# Nanobody variants against an Acinetobacter bohemicus LysR-family protein

The target is a regulatory helix-turn-helix protein of the LysR family from Acinetobacter bohemicus.

Target sequence: MQLNALRYFVMVATTGSFAATAKHFQVPPSSVSRFISGLEQEIGQQLFYRNTRSVRLTEIGENTMSKLGMYLILLISLTSRLQVRVLV

Starting nanobody, numbered sequentially along the chain: QVQLQESGGGLVQPGGSLRLSCAASGSISSVLWVGWYRQPPGKQREWVATIYSLGLGIYADSVKGRFAISRDNAKNTVYLQMNDLKPEDTAVYYCNAYRKGERSWGQGTQVTVSS

The two are predicted to dock like this:
Amino acid sequence: MQLNALRYFVMVATTGSFAATAKHFQVPPSSVSRFISGLEQEIGQQLFYRNTRSVRLTEIGENTMSKLGMYLILLISLTSRLQVRVLV
Amino acid sequence: QVQLQESGGGLVQPGGSLRLSCAASGSISSVLWVGWYRQPPGKQREWVATIYSLGLGIYADSVKGRFAISRDNAKNTVYLQMNDLKPEDTAVYYCNAYRKGERSWGQGTQVTVSS
């Protein structure tokens, strides 16, 4: 799983915009789209609904957002002996 | 279904501080995240910061180290502490919440940073 795919997923979910995500990370919009599609392929599940006018998370997408938040908080709450890269 | 009310805006001198509040109707524990956005005069709305349900906050580069987002579940309120304010921070600030496929926006609060 690519770390950038998780970063892009989190930001698209948060902002509701592939374009805003691409601007934030200073990458082409096609890279955001490609990395997220690769993530969906790796997990075998869609994270966003296809063919919607607005960006909408699937139930799996919402659960993934919840798990990422909890996972990052758990890692950050560990002692200072652990070195953790912040995804954002 | 979630109704949001921003407060805490005002006029402040450069270098000053303000704390914005986003009060929610209903429990914010059921909300996946709450974000702050701002719209500077004559510009498009831009993302500022977001806090997730378990307390992780993320920030736009332009505000890192100066702004801090926090939440108080008992008060159903999310805060944006804004320190070292600059004229370019002048904007209408909006909070936004995501819950079960729905995004809700507040009406906004004006922040003006001026001598």
């Amino acid at each position: 799983m690519q770390l950038n795919a998780l970063r892009y997923f989190v930001m698209v979910a948060t902002t509701g915009s592939f374009a805003a995500t691409a601007k934030h990370f200073q990458v082409p919009p096609s890279s955001v789209s490609r990395f997220i599609s690769g993530l969906e392929q790796e997990i075998g599940q869609q994270l966003f609904y296809r063919n919607t006018r607005s960006v909408r998370l699937t139930e799996i997408g919402e659960n993934t957002m919840s798990k990422l938040g909890m996972y990052l908080i758990l890692l950050i709450s560990l002692t200072s002996r652990l070195q953790v890269r912040v995804l954002v | 279904q979630v109704q949001l009310q921003e407060s805490g805006g005002g006029l402040v001198q450069p270098g000053g501080s303000l704390r914005l509040s986003c009060a929610a109707s209903g429990s914010i524990s059921s909300v996946l995240w709450v974000g702050w956005y701002r719209q500077p005069p004559g510009k498009q709305r831009e993302w500022v910061a977001t806090i997730y349900s378990l307390g992780l906050g993320i920030y736009a580069d332009s505000v890192k180290g100066r702004f801090a987002i926090s939440r108080d579940n008992a008060k159903n309120t999310v805060y944006l502490q804004m320190n070292d304010l600059k004229p370019e921070d002048t904007a209408v600030y909006y909070c936004n919440a995501y819950r079960k496929g729905e995004r809700s926006w507040g009406q906004g609060t004006q922040v003006t940073v001026s001598s």

All structures and outcomes here come from computation, not experiment.

## p.Leu54Ser

The replacement p.Leu54Ser is predicted to make the binder more potent at binding the target. In the binder's CDR2, Leu54 rests against target Met70, whereas the smaller, polar serine has no consistent partner. Losing a hydrophobic contact does not explain the gain, though a small residue may let the loop settle more easily. This variant becomes the parent sequence.

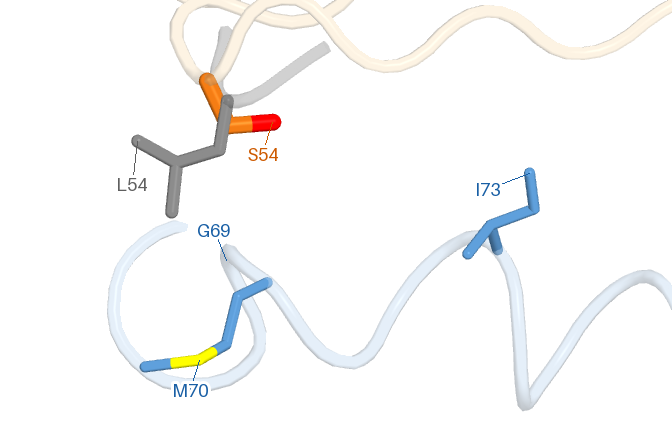
Binder p.Leu54Ser, with the old side chain in gray, the new one in orange and target Gly69, Met70 and Ile73 in blue. Dashes in these pictures mark polar contacts in a single prediction; the text goes by what most predictions agree on, which may be fewer bonds.

## p.Trp33Phe/p.Ile58Leu

Together, p.Trp33Phe/p.Ile58Leu strengthen predicted binding. In CDR1, Phe33 keeps tryptophan's contacts with target Ala13, Thr14 and Met65 but, lacking the ring NH, gives up the hydrogen bond to the Thr14 backbone. In CDR2, Ile58 lies against target Ile76, while Leu58 only grazes target Val10. Binder Leu32 gains contact with target Met65, and binder Tyr98 loses its hydrogen bond to target Glu62. Neither replacement can be credited alone, and both are carried forward.

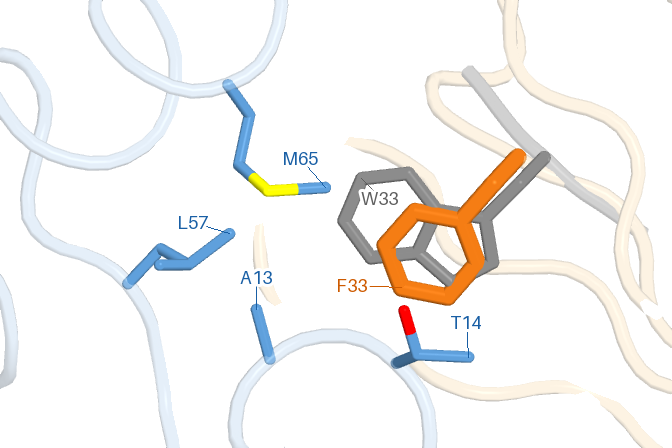
Binder p.Trp33Phe with target Ala13, Thr14, Leu57 and Met65.

## p.Leu58Phe

With p.Leu58Phe, binding drops sharply, per the model. The phenyl ring sits more fully against target Val10 than the leucine does, so the contacts alone do not explain the loss. A broad, rigid ring may fit this part of CDR2 poorly. The parent sequence keeps Leu58.

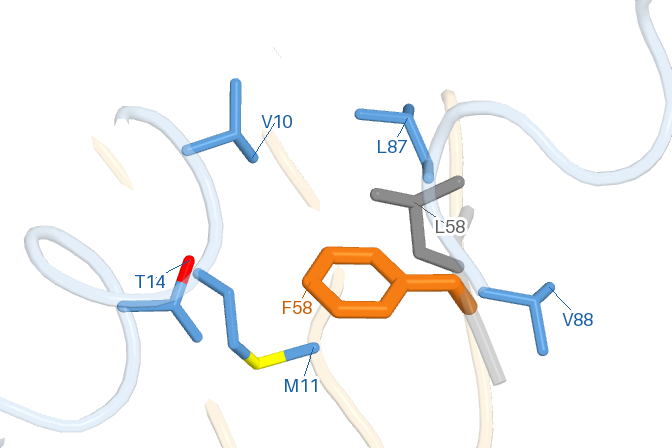
Binder p.Leu58Phe with target Val10, Met11, Thr14, Leu87 and Val88.

## p.Gly57Leu/p.Glu102Val

In silico, p.Gly57Leu/p.Glu102Val should raise affinity for the target. Neither position, in CDR2 and CDR3 respectively, holds a lasting target contact before or after. Elsewhere, binder Tyr52 gains a hydrogen bond to the target Thr14 backbone, binder Leu56 meets target Gly69, and binder Leu58 closes on target Val10. In CDR1, Leu32 and Phe33 leave target Met65, and Leu32 also leaves target Glu62. The benefit is probably indirect, perhaps a reseating of CDR2. Both replacements enter the parent sequence.

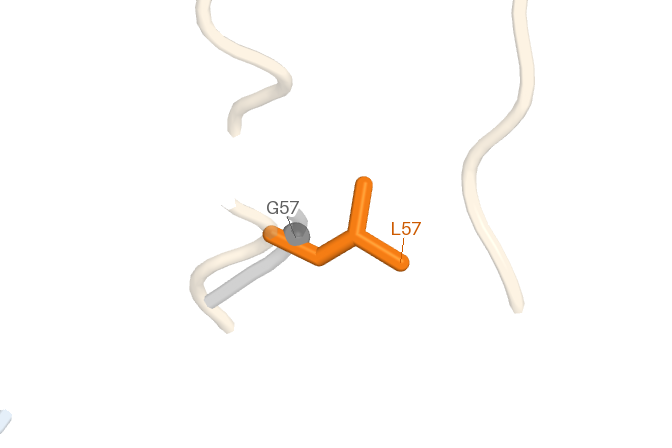
Binder p.Gly57Leu, with no target residue near enough to be drawn.

## p.Phe33Leu

In the prediction, the p.Phe33Leu change seems to make little difference. Binder Phe33 lies against target Ala13 and Thr14, which the smaller leucine only brushes. An aromatic ring therefore appears dispensable at this CDR1 position. The parent sequence stays as it is.

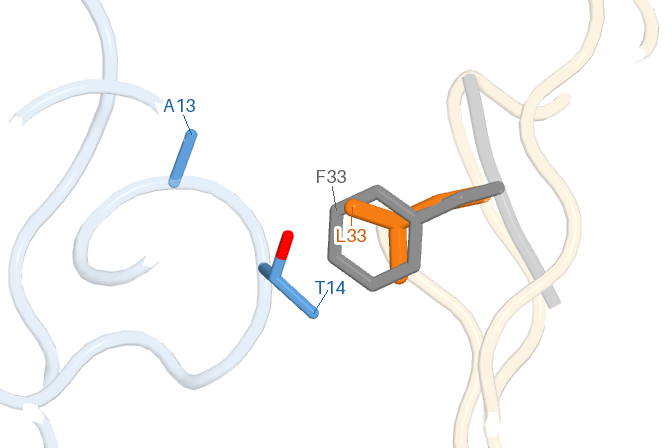
Binder p.Phe33Leu with target Ala13 and Thr14.

## p.Phe33Leu/p.Ser53Arg

My reading of the model is that p.Phe33Leu/p.Ser53Arg strengthens binding. Leu33 again loosens the contact with target Ala13 and Thr14. In CDR2, Ser53 has no regular partner, while the long arginine just reaches target Ser66. Binder Arg103 gains contact with target Gly16, and binder Leu58 leaves target Val10. Since p.Phe33Leu alone is about neutral, Arg53 probably supplies the gain, by itself or in concert with Leu33, although its light contact explains little. Both are kept.

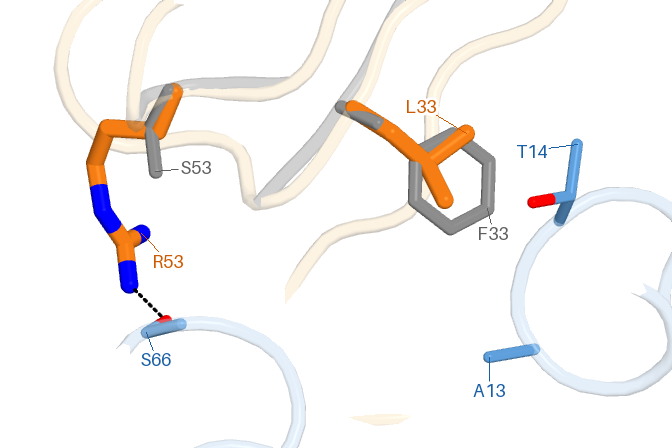
Binder p.Phe33Leu/p.Ser53Arg with target Ala13, Thr14 and Ser66.

## p.Leu32Met

The replacement p.Leu32Met leaves the binder about as potent as before, by prediction. In the current parent sequence, Leu32 of CDR1 is back against target Glu62. Flexible methionine keeps that contact and extends to target Leu57 and Met65, but binder Ser54 loses a contact it now has with target Gly69. The gains and the loss may offset each other. Leu32 stays.

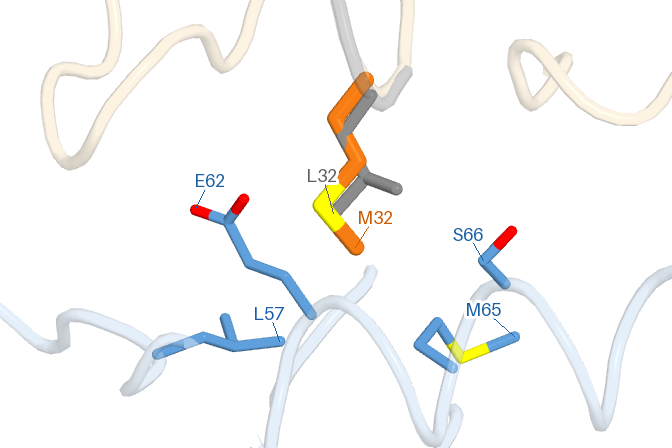
Binder p.Leu32Met with target Leu57, Glu62, Met65 and Ser66.

## p.Tyr52Gln

Replacement p.Tyr52Gln weakens computed binding. Tyr52 in CDR2 lies against target Met65 and hydrogen-bonds to both the backbone and side chain of target Thr14. Glutamine keeps only the Met65 contact, presumably because it is too short and flexible to hold a polar group where the ring holds its hydroxyl. Binder Leu33 and Leu58 close on target Thr14, while binder Arg103 slips from target Gly16. The new nonpolar contacts apparently cannot replace the hydrogen bonds, and Tyr52 is retained.

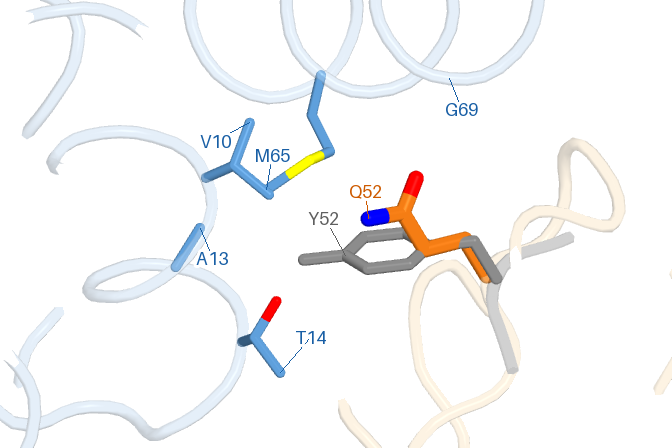
Binder p.Tyr52Gln with target Val10, Ala13, Thr14, Met65 and Gly69.

## p.Leu56Ile

On trying p.Leu56Ile, modelled binding falls steeply. Leu56 in CDR2 covers a helical patch formed by target Gly69, Leu72 and Ile73, of which isoleucine reaches only Gly69. Binder Ser54 also loses target Gly69, and binder Leu58 loses its present partner, target Val88. The isomers are similarly hydrophobic, so shape is the likely cause: isoleucine branches next to the backbone, whereas leucine carries its bulk farther out. The parent sequence keeps Leu56.

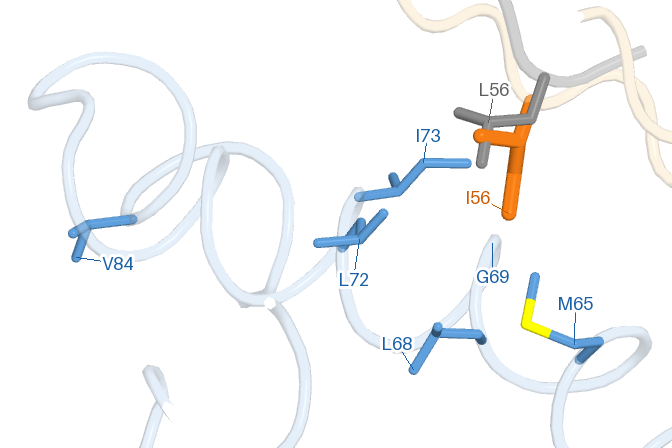
Binder p.Leu56Ile with target Met65, Leu68, Gly69, Leu72, Ile73 and Val84.

## p.Ser54Asn

In silico, p.Ser54Asn should lower affinity. Binder Ser54 sits against target Gly69, while asparagine instead hydrogen-bonds to the backbone of target Ser66. Binder Leu56 loses target Leu72, and binder Leu58 trades target Val88 for Thr14. Serine outperforms both leucine and asparagine here, which suggests that a small residue lets CDR2 lie close to the helix. Ser54 remains.

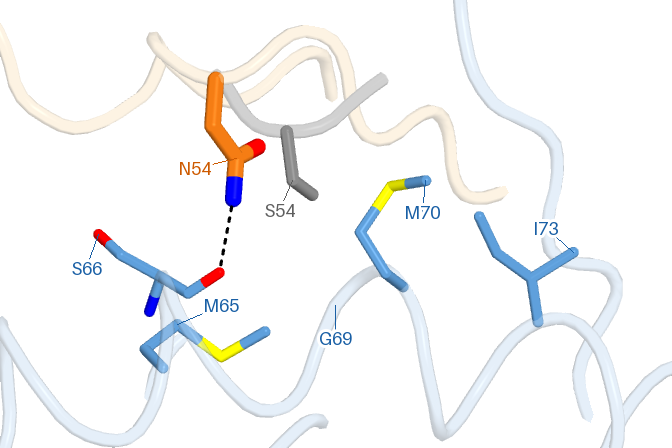
Binder p.Ser54Asn with target Met65, Ser66, Gly69, Met70 and Ile73.

## p.Leu58Trp/p.Arg103Ile

The p.Leu58Trp/p.Arg103Ile change seems to hurt predicted binding badly. In the parent sequence, Leu58 touches target Val88, and Arg103 in CDR3 hydrogen-bonds to the backbone of target Ala13 and Thr14 while resting on Gly16. The variant has no reliable modelled arrangement, so its contacts cannot be read. Either the bulky indole or the loss of arginine could be responsible, and neither replacement is kept.

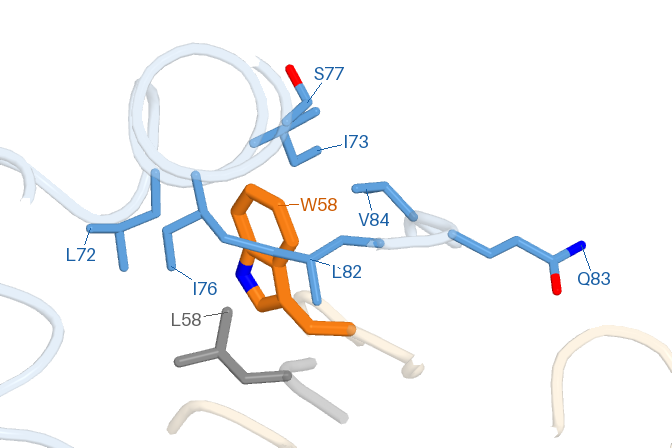
Binder p.Leu58Trp with target Leu72, Ile73, Ile76, Ser77, Leu82, Gln83 and Val84.

## p.Arg103Ile

From the computation, I expect p.Arg103Ile alone to weaken binding greatly. Again the binder cannot be placed with confidence. Arginine's long side chain can donate hydrogen bonds to the backbone carbonyls of target Ala13 and Thr14, near the end of their helix, and short, nonpolar isoleucine cannot. This replacement is enough to account for the preceding result, leaving the effect of Trp58 unknown. Arg103 stays.

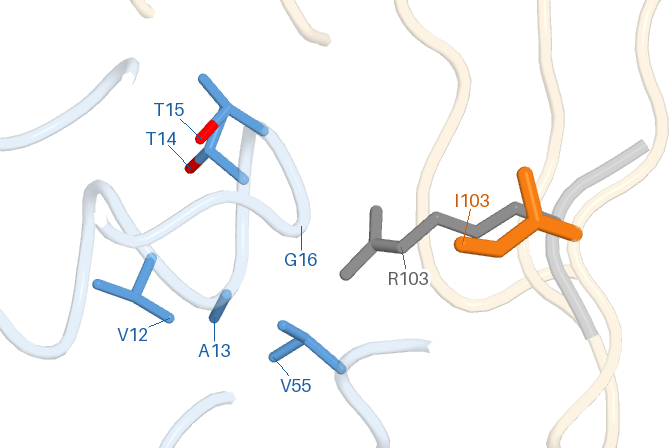
Binder p.Arg103Ile, laid onto the parent sequence's pose, with target Val12, Ala13, Thr14, Thr15, Gly16 and Val55.

## p.Arg53Val/p.Gly101Thr

The pair p.Arg53Val/p.Gly101Thr renders the binder far less potent in the model. Val53, like the arginine, only skims target Ser66. In CDR3, Gly101 lightly touches target Ser54, Arg56 and Glu62, whereas Thr101 presses against target Arg56 and hydrogen-bonds through its backbone to target Glu62. Binder Tyr52 also packs more closely on target Thr14. These contacts do not explain the decline, which could reflect the lost charge at 53, the lost flexibility at 101, or both. The parent sequence is unchanged.

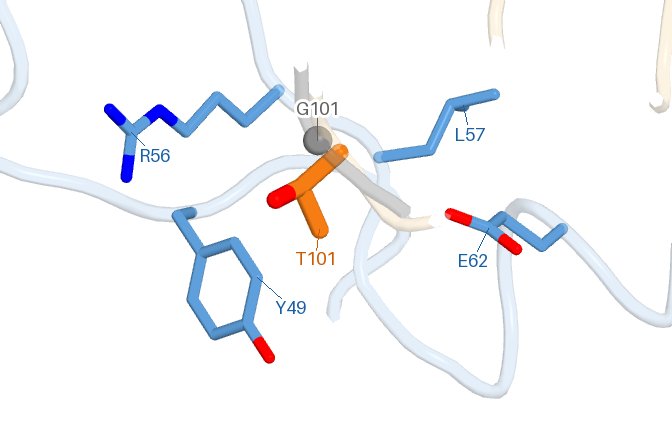
Binder p.Gly101Thr with target Tyr49, Arg56, Leu57 and Glu62.

## p.Leu32His

Replacement p.Leu32His weakens predicted binding. Histidine touches target Glu62 as leucine does, but binder Ser54 loses target Gly69 and binder Tyr98 no longer packs against target Leu57. Given that methionine is tolerated, this CDR1 position may prefer a pliable nonpolar chain to a polar ring, even beside an acidic residue. Leu32 is retained.

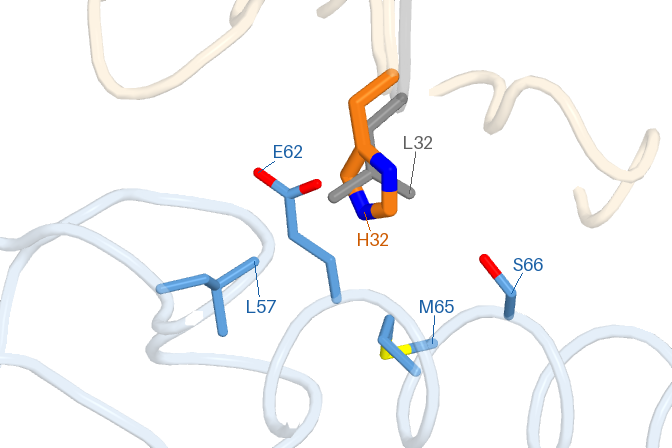
Binder p.Leu32His with target Leu57, Glu62, Met65 and Ser66.

## p.Leu56Val/p.Arg103Ser

With p.Leu56Val/p.Arg103Ser, binding drops heavily, per the model, and no dependable pose emerges. Valine is shorter than the leucine spanning target Gly69, Leu72 and Ile73, and it branches early like isoleucine. Serine lacks the reach and charge that arginine brings to the target Ala13 and Thr14 backbone. Both positions are sensitive to single replacements, so either could contribute. Neither replacement is adopted.

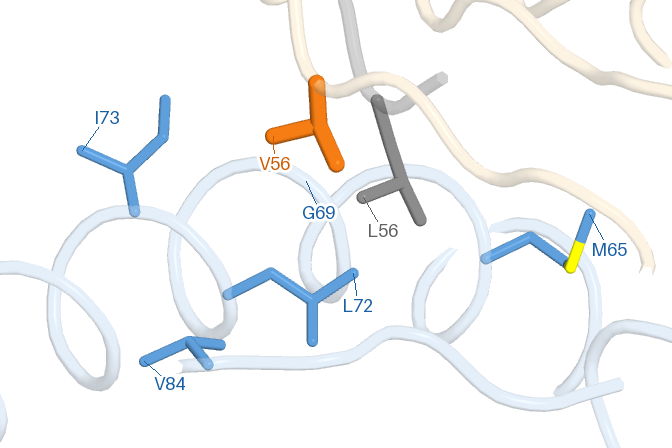
Binder p.Leu56Val with target Met65, Gly69, Leu72, Ile73 and Val84.

## p.Tyr98Phe/p.Gly101Leu

In silico, p.Tyr98Phe/p.Gly101Leu should lower affinity substantially. Tyr98 in CDR3 lies against target Leu57 and hydrogen-bonds to its backbone, presumably through the hydroxyl that phenylalanine lacks. Leu101 adds bulk where glycine sits close to target Ser54, Arg56 and Glu62. The variant's placement is too uncertain to show new contacts, and the two effects cannot be separated. The parent sequence keeps both residues.

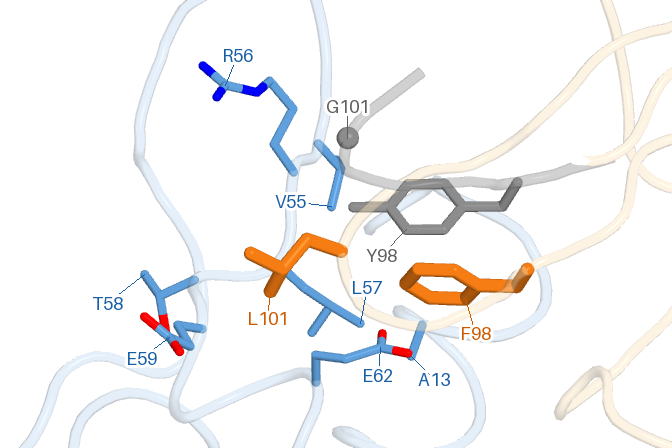
Binder p.Tyr98Phe/p.Gly101Leu with target Ala13, Val55, Arg56, Leu57, Thr58, Glu59 and Glu62.

## p.Leu32Pro/p.Leu58Tyr

The p.Leu32Pro/p.Leu58Tyr change seems very damaging in the prediction, which yields no trustworthy pose. The two leucines normally touch target Glu62 and Val88, respectively. Proline may distort CDR1 by restricting its backbone, and tyrosine may repeat the difficulty phenylalanine has at 58. Neither is isolated here, and neither is carried forward.

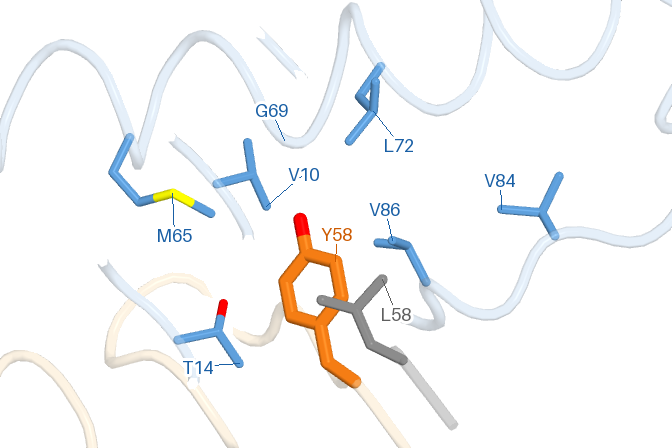
Binder p.Leu58Tyr with target Val10, Thr14, Met65, Gly69, Leu72, Val84 and Val86.

## p.Val31Met/p.Val102Ile

My reading of the prediction is that p.Val31Met/p.Val102Ile leaves binding essentially unchanged. Position 31 in CDR1 and position 102 in CDR3 have no persistent target contact with either side chain, which probably explains why these nonpolar exchanges are tolerated. The parent sequence stands.

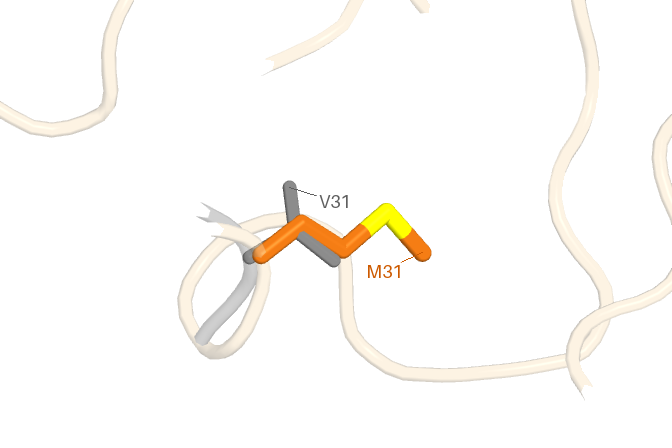
Binder p.Val31Met, with no target residue within drawing range.

## The resulting design

The best design is the parent sequence established by p.Phe33Leu/p.Ser53Arg. Relative to the start, it carries p.Trp33Leu/p.Ser53Arg/p.Leu54Ser/p.Gly57Leu/p.Ile58Leu/p.Glu102Val. Its predicted binding is much stronger, and its interface is modelled with confidence.

Final sequence: QVQLQESGGGLVQPGGSLRLSCAASGSISSVLLVGWYRQPPGKQREWVATIYRSGLLLYADSVKGRFAISRDNAKNTVYLQMNDLKPEDTAVYYCNAYRKGVRSWGQGTQVTVSS

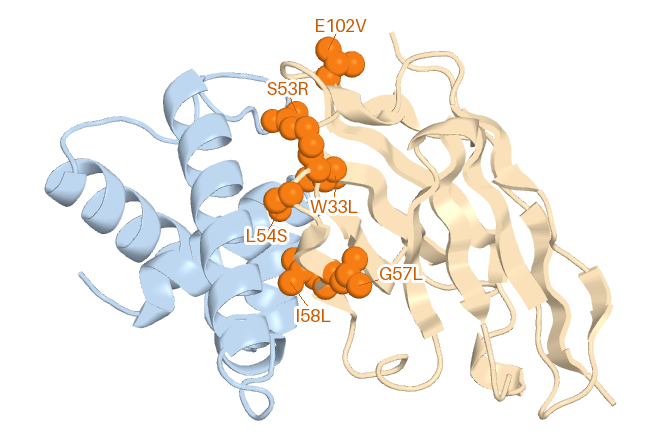
The whole final complex, with the target in pale blue, the binder in pale orange and side chains that differ from the start as orange spheres.

## What the target wants from a binder

The predictions favor hydrogen bonding to the helix end at target Ala13 and Thr14, supplied by the long, charged Arg103 and the hydroxyl-bearing ring of Tyr52. Binder framework residues Tyr37, Trp47 and Thr50 also engage target Thr14, with Trp47 extending to target Met11, Thr15 and His24, although none of them is varied here.

Against target Gly69, Leu72 and Ile73, the predictions favor leucine at binder position 56, supported by a small serine at 54 and leucine at 58. Binder position 32 accepts leucine or methionine, and 33 needs no aromatic ring. Arg53, Leu57 and Val102 of the binder arrive in favorable pairs despite little or no direct contact. Binder Tyr98, bonded to the target Leu57 backbone, and Gly101 are worth preserving, though the evidence for them also comes from paired replacements.

The predictions argue against early branching at binder position 56, larger side chains at 54, aromatic bulk at 58, histidine at 32, and losing the hydrogen bonds of Tyr52 or Arg103. Binder Lys64 lies near the like-charged target Arg85, a possible repulsion that remains untested. Overall, the models favor keeping the polar anchors and the fit of CDR2 over simply adding contacts.